# Designing a minibinder against a bacterial protein tyrosine phosphatase

The target is a bacterial protein tyrosine phosphatase, an enzyme that removes phosphate from tyrosine side chains.

Target sequence: MTAPIVLTVCLGNICRSPTAEAALREAADEAGLDIEVRSGGTGSWHVGNPPDRRMRQAAGAEDLQLTGTAEQVDAAALRAADLVLAMDRSNLRDLQRLAAAADVTTPIRLFREFDPRAGDDLDVPDPYDGGPDGFVEVVDIARRTAREVVTKLASGELPGNLDGAGSDDDDGAGDLDETGGDTA

Starting binder, 64 residues: QLSPADLERIVRDPELRRAAFDRLVAEGKLPAEVAENADKDPMSPDRLYEALRREAEEEARRRR

The two are predicted to dock like this:
């Protein structure tokens, strides 16, 4: 038996997805849940770079350590994951397009659909637009959401139904609503 | 129209990137401060990519 792999994805893999990755590891450790967490970006221009310094500072001030370097998500990474969590709807569309082109059926969900305090907007906001407070907000969203994701992984509700068969119909498409962000 | 690979090429090439910043700011599609910070803020390329992507998606919709 191998630990499930959870992959968080944003555009650059230097702010939002590394923070969600760290928050998921933290929540899993606290729950005693054995999972492997990875992160990636849909873009390529930060590959090899560490998380953004401002993101590291905001997370570190709240005792959340961001590590690793940016990677671009490819079909192999999607196929290896048991659950893919997109930081926003643009990331989700790009991942769905990549998955479709490569016939990958890994569940891809919006990360923030599991945020118990999310309103109608299920995007994790880009911290660039919020100044220093934007980075703190990403940490808060990531921690709050990661706890719920880990709870659902521990209960077996995530990554989803058994091979999609639990939805009781022909389920050739990965079995979760592609607009899953709307079902928060 | 421009593919995701085309958009990445624009973002990665310094001359194409600067021209795209200037055009998008002039057209009101990107805040001027994002272009002014292009060389200082690692997030500026991400902002450029997202603006170009929105533009490409709008153009695709109009062609229908």
């Amino acid at each position: 038996m191998t630990a499930p792999i959870v992959l968080t994805v944003c555009l650059g893999n230097i702010c939002r997805s590394p923070t969600a990755e760290a928050a998921l590891r933290e929540a899993a450790d606290e729950a005693g849940l054995d999972i492997e967490v990875r992160s990636g970006g849909t873009g390529s221009w930060h590959v090899g770079n560490p998380p953004d310094r401002r993101m590291r500072q905001a997370a570190g001030a709240e005792d959340l350590q961001l590590t690793g370097t940016a990677e671009q998500v490819d079909a192999a990474a999607l196929r290896a994951a048991d659950l893919v969590l997109a930081m926003d709807r643009s990331n989700l569309r790009d991942l769905q397009r990549l998955a479709a082109a490569a016939d990958v059926t890994t569940p891809i969900r919006l990360f923030r659909e599991f945020d118990p305090r999310a309103g109608d907007d299920l995007d994790v906001p880009d911290p660039y637009d919020g100044g220093p407070d934007g980075f703190v907000e990403v940490v808060d969203i990531a921690r709050r959401t990661a706890r719920e994701v880990v709870t659902k992984l521990a209960s077996g509700e995530l990554p989803g139904n058994l091979d999609g068969a639990g939805s009781d119909d022909d389920d050739g498409a990965g079995d979760l609503d592609e607009t899953g962000g709307d079902t928060a | 129209q421009l593919s995701p690979a085309d958009l990445e090429r624009i973002v990665r090439d310094p001359e194409l990137r600067r021209a795209a910043f200037d055009r998008l700011v002039a057209e009101g599609k990107l805040p001027a401060e994002v272009a002014e910070n292009a060389d200082k803020d690692p997030m500026s390329p991400d902002r450029l990519y997202e603006a170009l992507r929105r533009e490409a998606e709008e153009e695709a919709r109009r062609r229908r």

The site on the target is built largely from loops, which supply L11, I14, C15, S44, W45, H46 and D126. Helices contribute R54, D94, Y128 and D129. The binder meets this surface mainly with its fourth helix, helped by helices 1 and 3 and a loop. All mutations are in the binder, and the starting design is the first running best. The structures and binding outcomes described here come from computation, not from measurement.

## Helix 4 and the target's charged side chains

The first mutant combines P42I and R53D, and predicted binding is greatly reduced. In the starting design, binder P42 opens helix 4 and hydrogen-bonds through its backbone to target H46, while binder R53 forms a salt bridge with target D94. The mutant has no reliable pose. An aspartate facing D94 could be repelled, and losing proline could alter the start of the helix, but these effects cannot be separated.

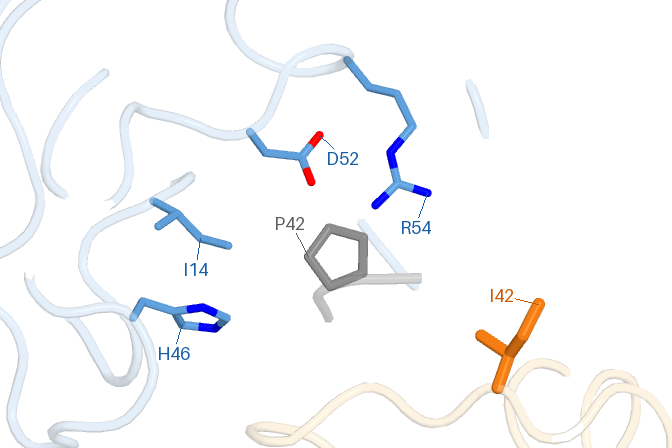
P42I laid onto the starting pose near target I14, H46, D52 and R54, with the old side chain gray, the new one orange and target residues blue. Each close-up shows one of several predicted models, with close polar atoms joined by dashes; the text counts only contacts that most of the models share.

With R47K, predicted binding is improved. The arginine in helix 4 lies against target Y128 and pairs with target D129. Lysine keeps these contacts and also forms a salt bridge with target D126, so its compact charged tip probably fits better between the acids. This mutant becomes the running best.

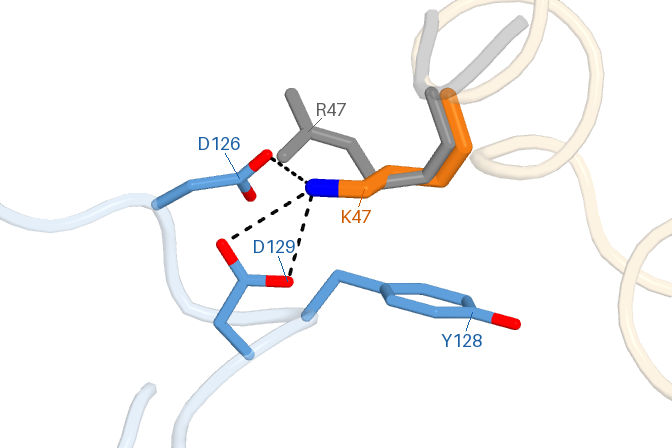
R47K with target D126, Y128 and D129.

S44L, also in helix 4, leaves predicted binding sharply reduced. Binder S44 only grazes target Y128, and with leucine no dependable pose emerges. So slight a contact does not explain so large a loss.

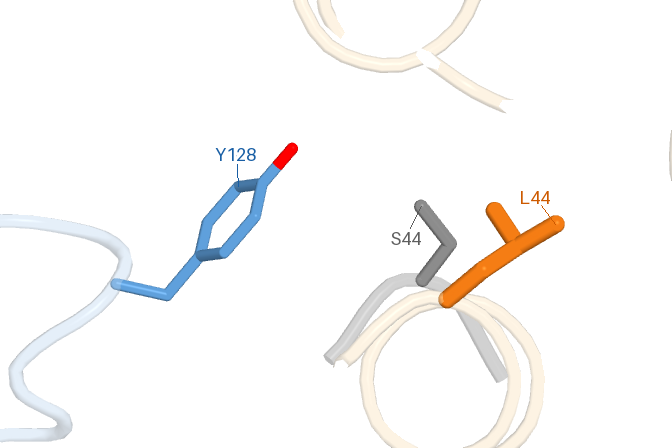
S44L laid onto the running best's pose, beside target Y128.

For M43V with R53N, predicted binding is reduced. In helix 4, the methionine touches target C15 and Y128, whereas the shorter valine reaches only Y128. Asparagine gives up the arginine's salt bridge to target D94 and its contacts with target S90. Binder V34 and K47 also come away from Y128. Lost reach and lost charge are both plausible causes.

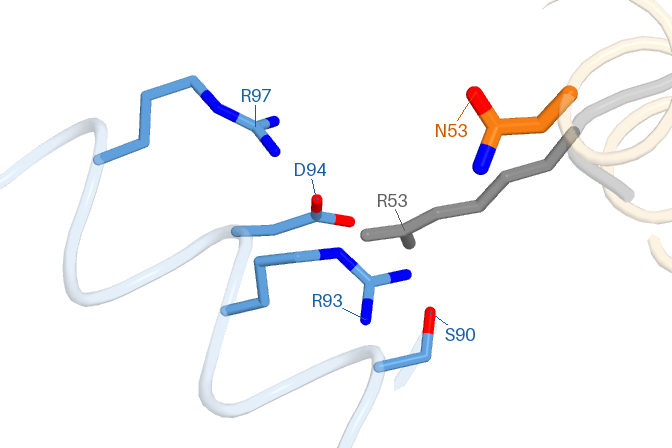
R53N with target S90, R93, D94 and R97.

## Contacts outside helix 4

Pairing E8Q with D41K gives greatly reduced predicted binding. Binder E8, in helix 1, hydrogen-bonds to target S44 and Q72 and rests on target W45. Binder D41, in the loop before helix 4, pairs with target R54 and touches target Y128. The mutant cannot be placed with confidence. Lysine would face a like charge in R54, and glutamine is a weaker hydrogen-bond acceptor than glutamate, so either could contribute.

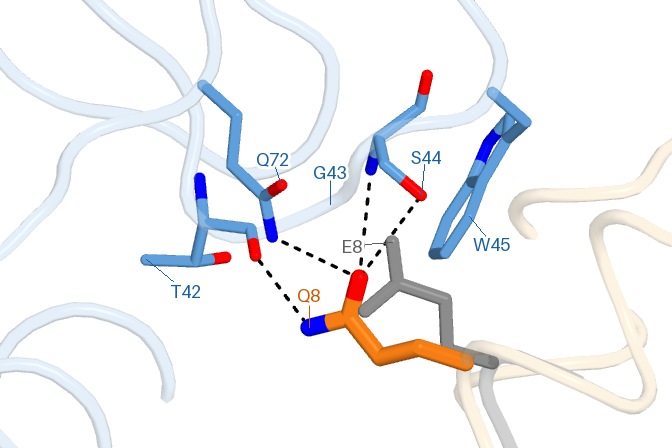
E8Q with target T42, G43, S44, W45 and Q72.

After V34I in helix 3, predicted binding is essentially unchanged. Valine and isoleucine both lie against target Y128, and the extra methylene appears to add little. The running best keeps valine.

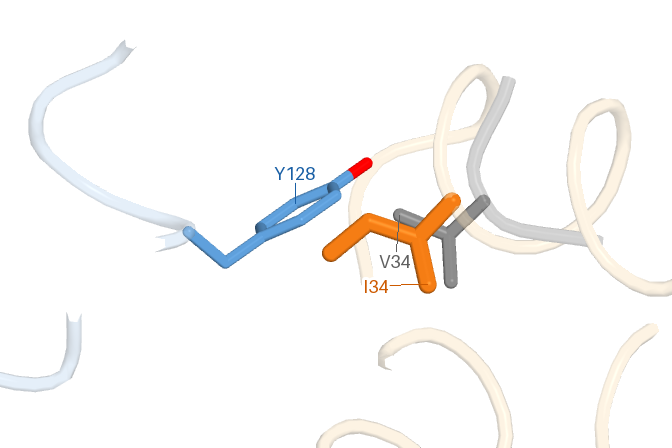
V34I beside target Y128.

## The middle of helix 4

When S44F and E50R are made together, predicted binding is reduced. Phenylalanine makes no lasting contact where serine brushed target Y128. Binder E50 touches target L11 and sits near the like charge of target D126. Arginine keeps the L11 contact, forms salt bridges with target D88 and D126 and hydrogen-bonds to Y128, but it also approaches the positive target R16. Elsewhere, binder V34 leaves Y128 and binder R12 loses a hydrogen bond to the backbone of target S44. New salt bridges do not guarantee a better design overall.

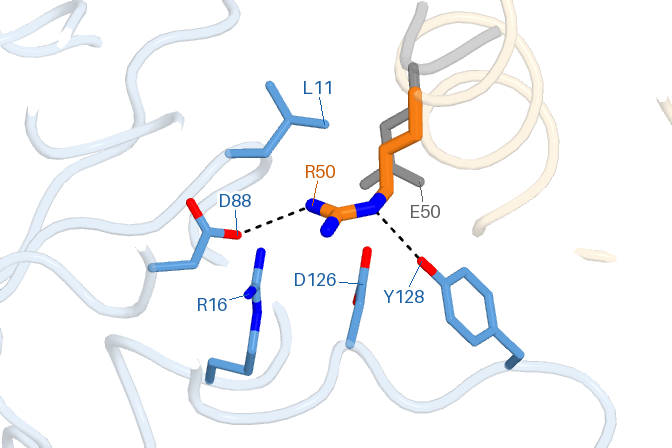
E50R with target L11, R16, D88, D126 and Y128.

K47M with E50Q results in reduced predicted binding. Methionine still lies on target Y128 but cannot form lysine's salt bridges to target D126 and D129. Glutamine stays on target L11 and removes the like-charge pairing with D126, while binder V34 loses Y128. The missing positive charge is a likely cost, although it is not tested alone.

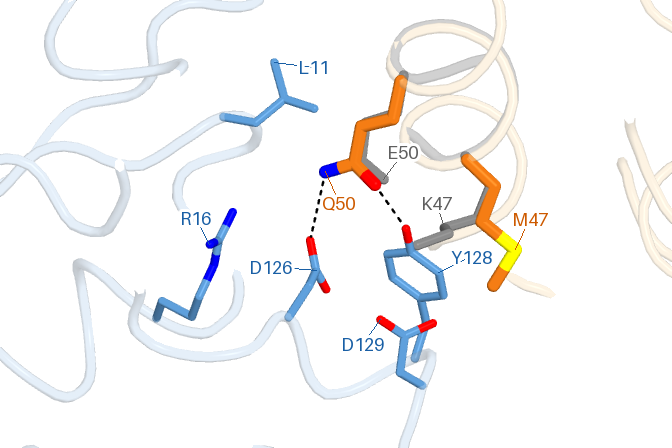
E50Q and K47M with target L11, R16, D126, Y128 and D129.

Predicted binding is strongly reduced by D46E with K47R. Binder D46 sits against target L11 and W45 and hydrogen-bonds to target W45 and H46, while binder K47 bridges the target's acids. No trustworthy pose remains. Since arginine at 47 is compatible with a pose in the starting design, the longer acid at 46 may be overshooting a snug site, but this is an inference from a double mutant.

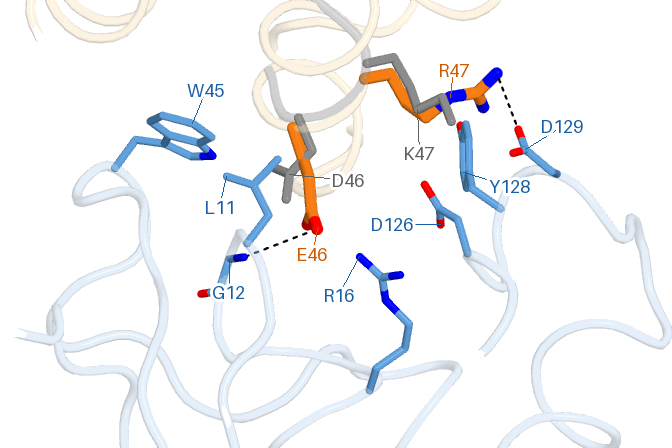
D46E and K47R with target L11, G12, R16, W45, D126, Y128 and D129.

## Helix 1 against the target's S44 loop

The mutant carrying L7I and E8D has improved predicted binding. Neither side chain at binder position 7 contacts the target steadily. Aspartate at 8 keeps the hydrogen bonds to target S44 and the contact with target W45, gives up target Q72, and now packs against S44. Binder R12 trades its hydrogen bond to the S44 backbone for packing on that residue. The shorter acid may let helix 1 sit more snugly, though position 7 could also matter. Both mutations join K47 in the running best.

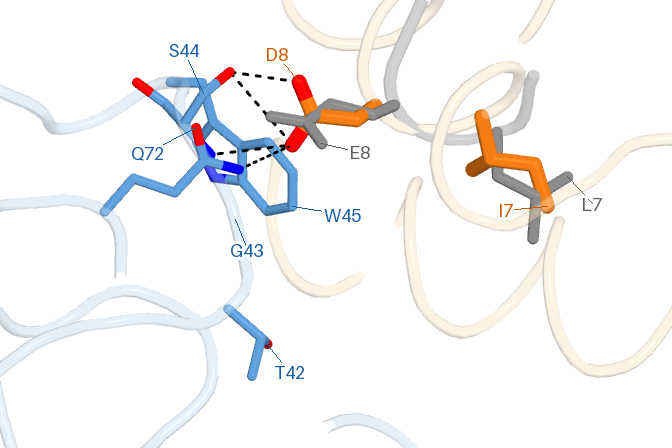
E8D and L7I with target T42, G43, S44, W45 and Q72.

## Around the binder's loop into helix 4

Combining D41Y and Y49V leaves predicted binding greatly reduced. Tyrosine at 41 cannot supply the aspartate's salt bridge to target R54. In helix 4, valine is much smaller than the tyrosine that covers target L11 and W45. The mutant has no convincing pose, and either loss could be responsible.

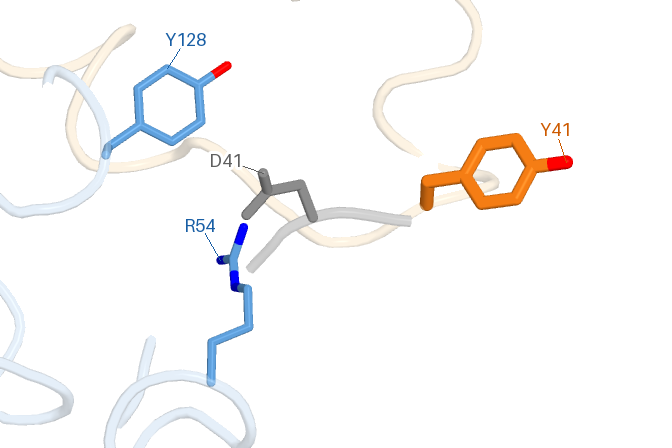
D41Y laid onto the running best's pose, near target R54 and Y128.

With E33P alone, predicted binding is severely reduced. Neither glutamate nor proline at this helix 3 position touches the target steadily, yet binder D41 loses its salt bridge to target R54 and binder R12 slips off target S44. Proline lacks a backbone amide hydrogen, so it may distort the helix and shift the loop that follows.

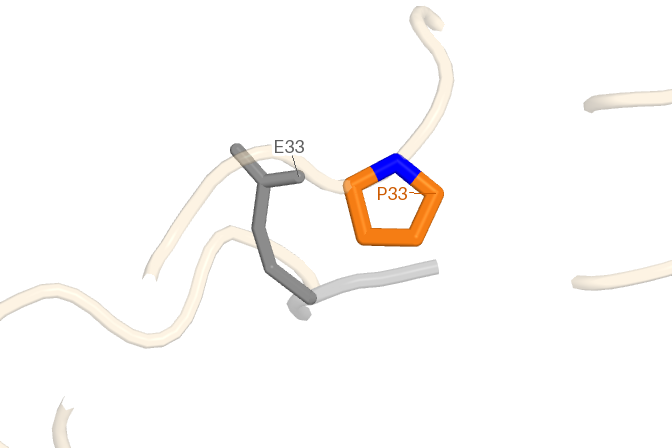
E33P, with no target residue close enough to be drawn.

## The binder surface facing target W45

S44G together with P45F gives improved predicted binding. Glycine, like serine, hardly meets target Y128. Phenylalanine takes over from proline against target W45, and binder P42 loses its backbone hydrogen bond to target H46. An aromatic ring plausibly covers the tryptophan better, but the glycine may share the credit. Both mutations enter the running best.

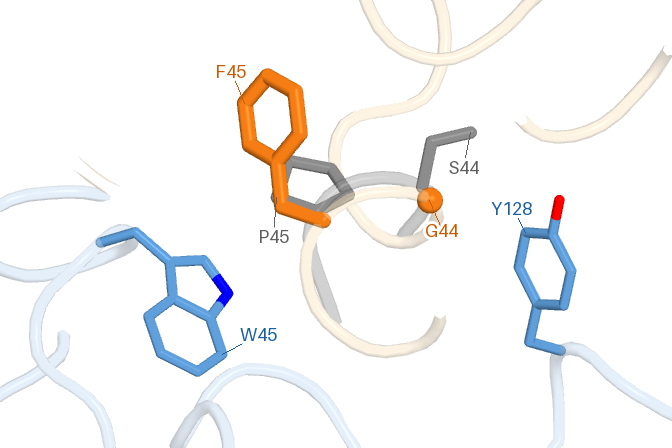
P45F and S44G with target W45 and Y128.

For F45W with R61L, predicted binding is about unchanged. Tryptophan lies on target W45 as phenylalanine does, and position 61, far along helix 4, makes no stable target contact before or after. The larger ring brings no evident advantage, and the running best stays as it is.

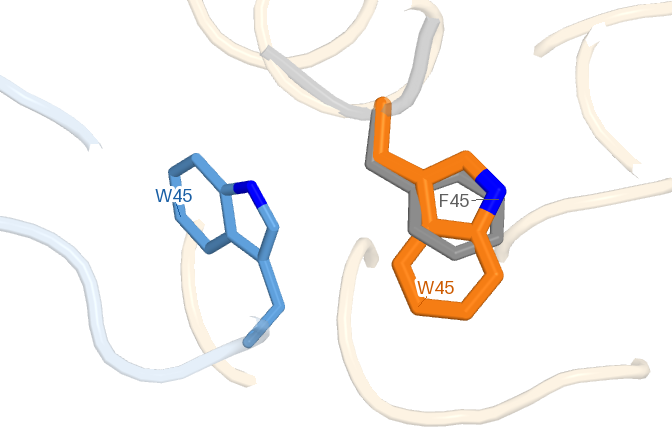
F45W beside target W45.

F45I with Y49F leads to greatly reduced predicted binding. In the running best, binder F45 rests on target W45, and binder Y49 on target L11 and W45. The mutant's pose is too uncertain to read. It loses an aromatic ring at 45 and a hydroxyl at 49, and the contacts do not reveal which matters more.

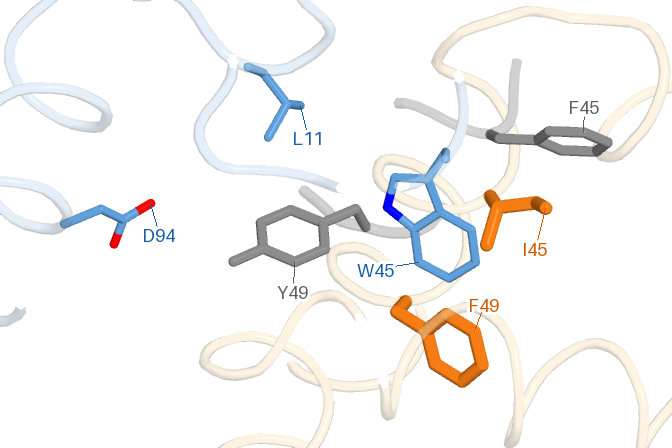
Y49F and F45I with target L11, W45 and D94.

## What this target wants from a binder

The best design carries L7I, E8D, S44G, P45F and R47K. Its predicted binding is greatly improved over the start, and its interface is modelled with confidence.

Final sequence: QLSPADIDRIVRDPELRRAAFDRLVAEGKLPAEVAENADKDPMGFDKLYEALRREAEEEARRRR

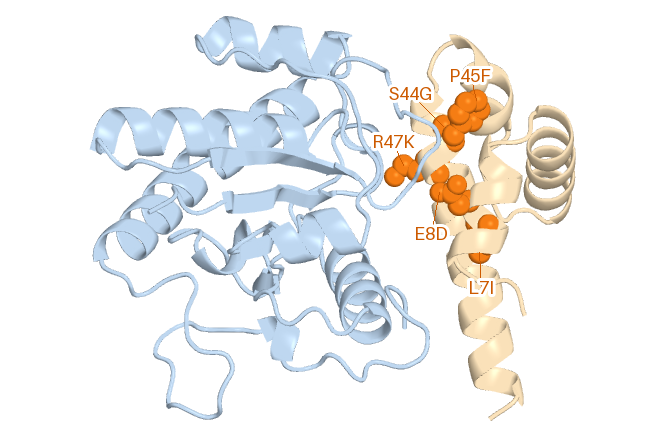
The final complex, with the target pale blue, the binder pale orange and side chains that differ from the start as orange spheres.

The predictions favor covering the target's exposed hydrophobic side chains. Binder V11, F45 and Y49 lie on target W45, with Y49 also reaching target L11, and binder V34 and M43 lie on target Y128. An aromatic ring suits binder position 45, here alongside glycine at 44.

Around these patches, the predictions favor short acids at binder positions 8, 41 and 46, facing target S44, R54 and W45/H46 respectively. They favor lysine at 47, between target D126 and D129, and arginine at 53, opposite target D94. Of these preferences, only K47 is tested by a single mutation.

The clearest things to avoid are proline at binder position 33 and leucine at 44, each of which greatly reduces predicted binding on its own. The double mutants also counsel against removing or reversing the charges at 41, 47 and 53, lengthening D46, or replacing Y49.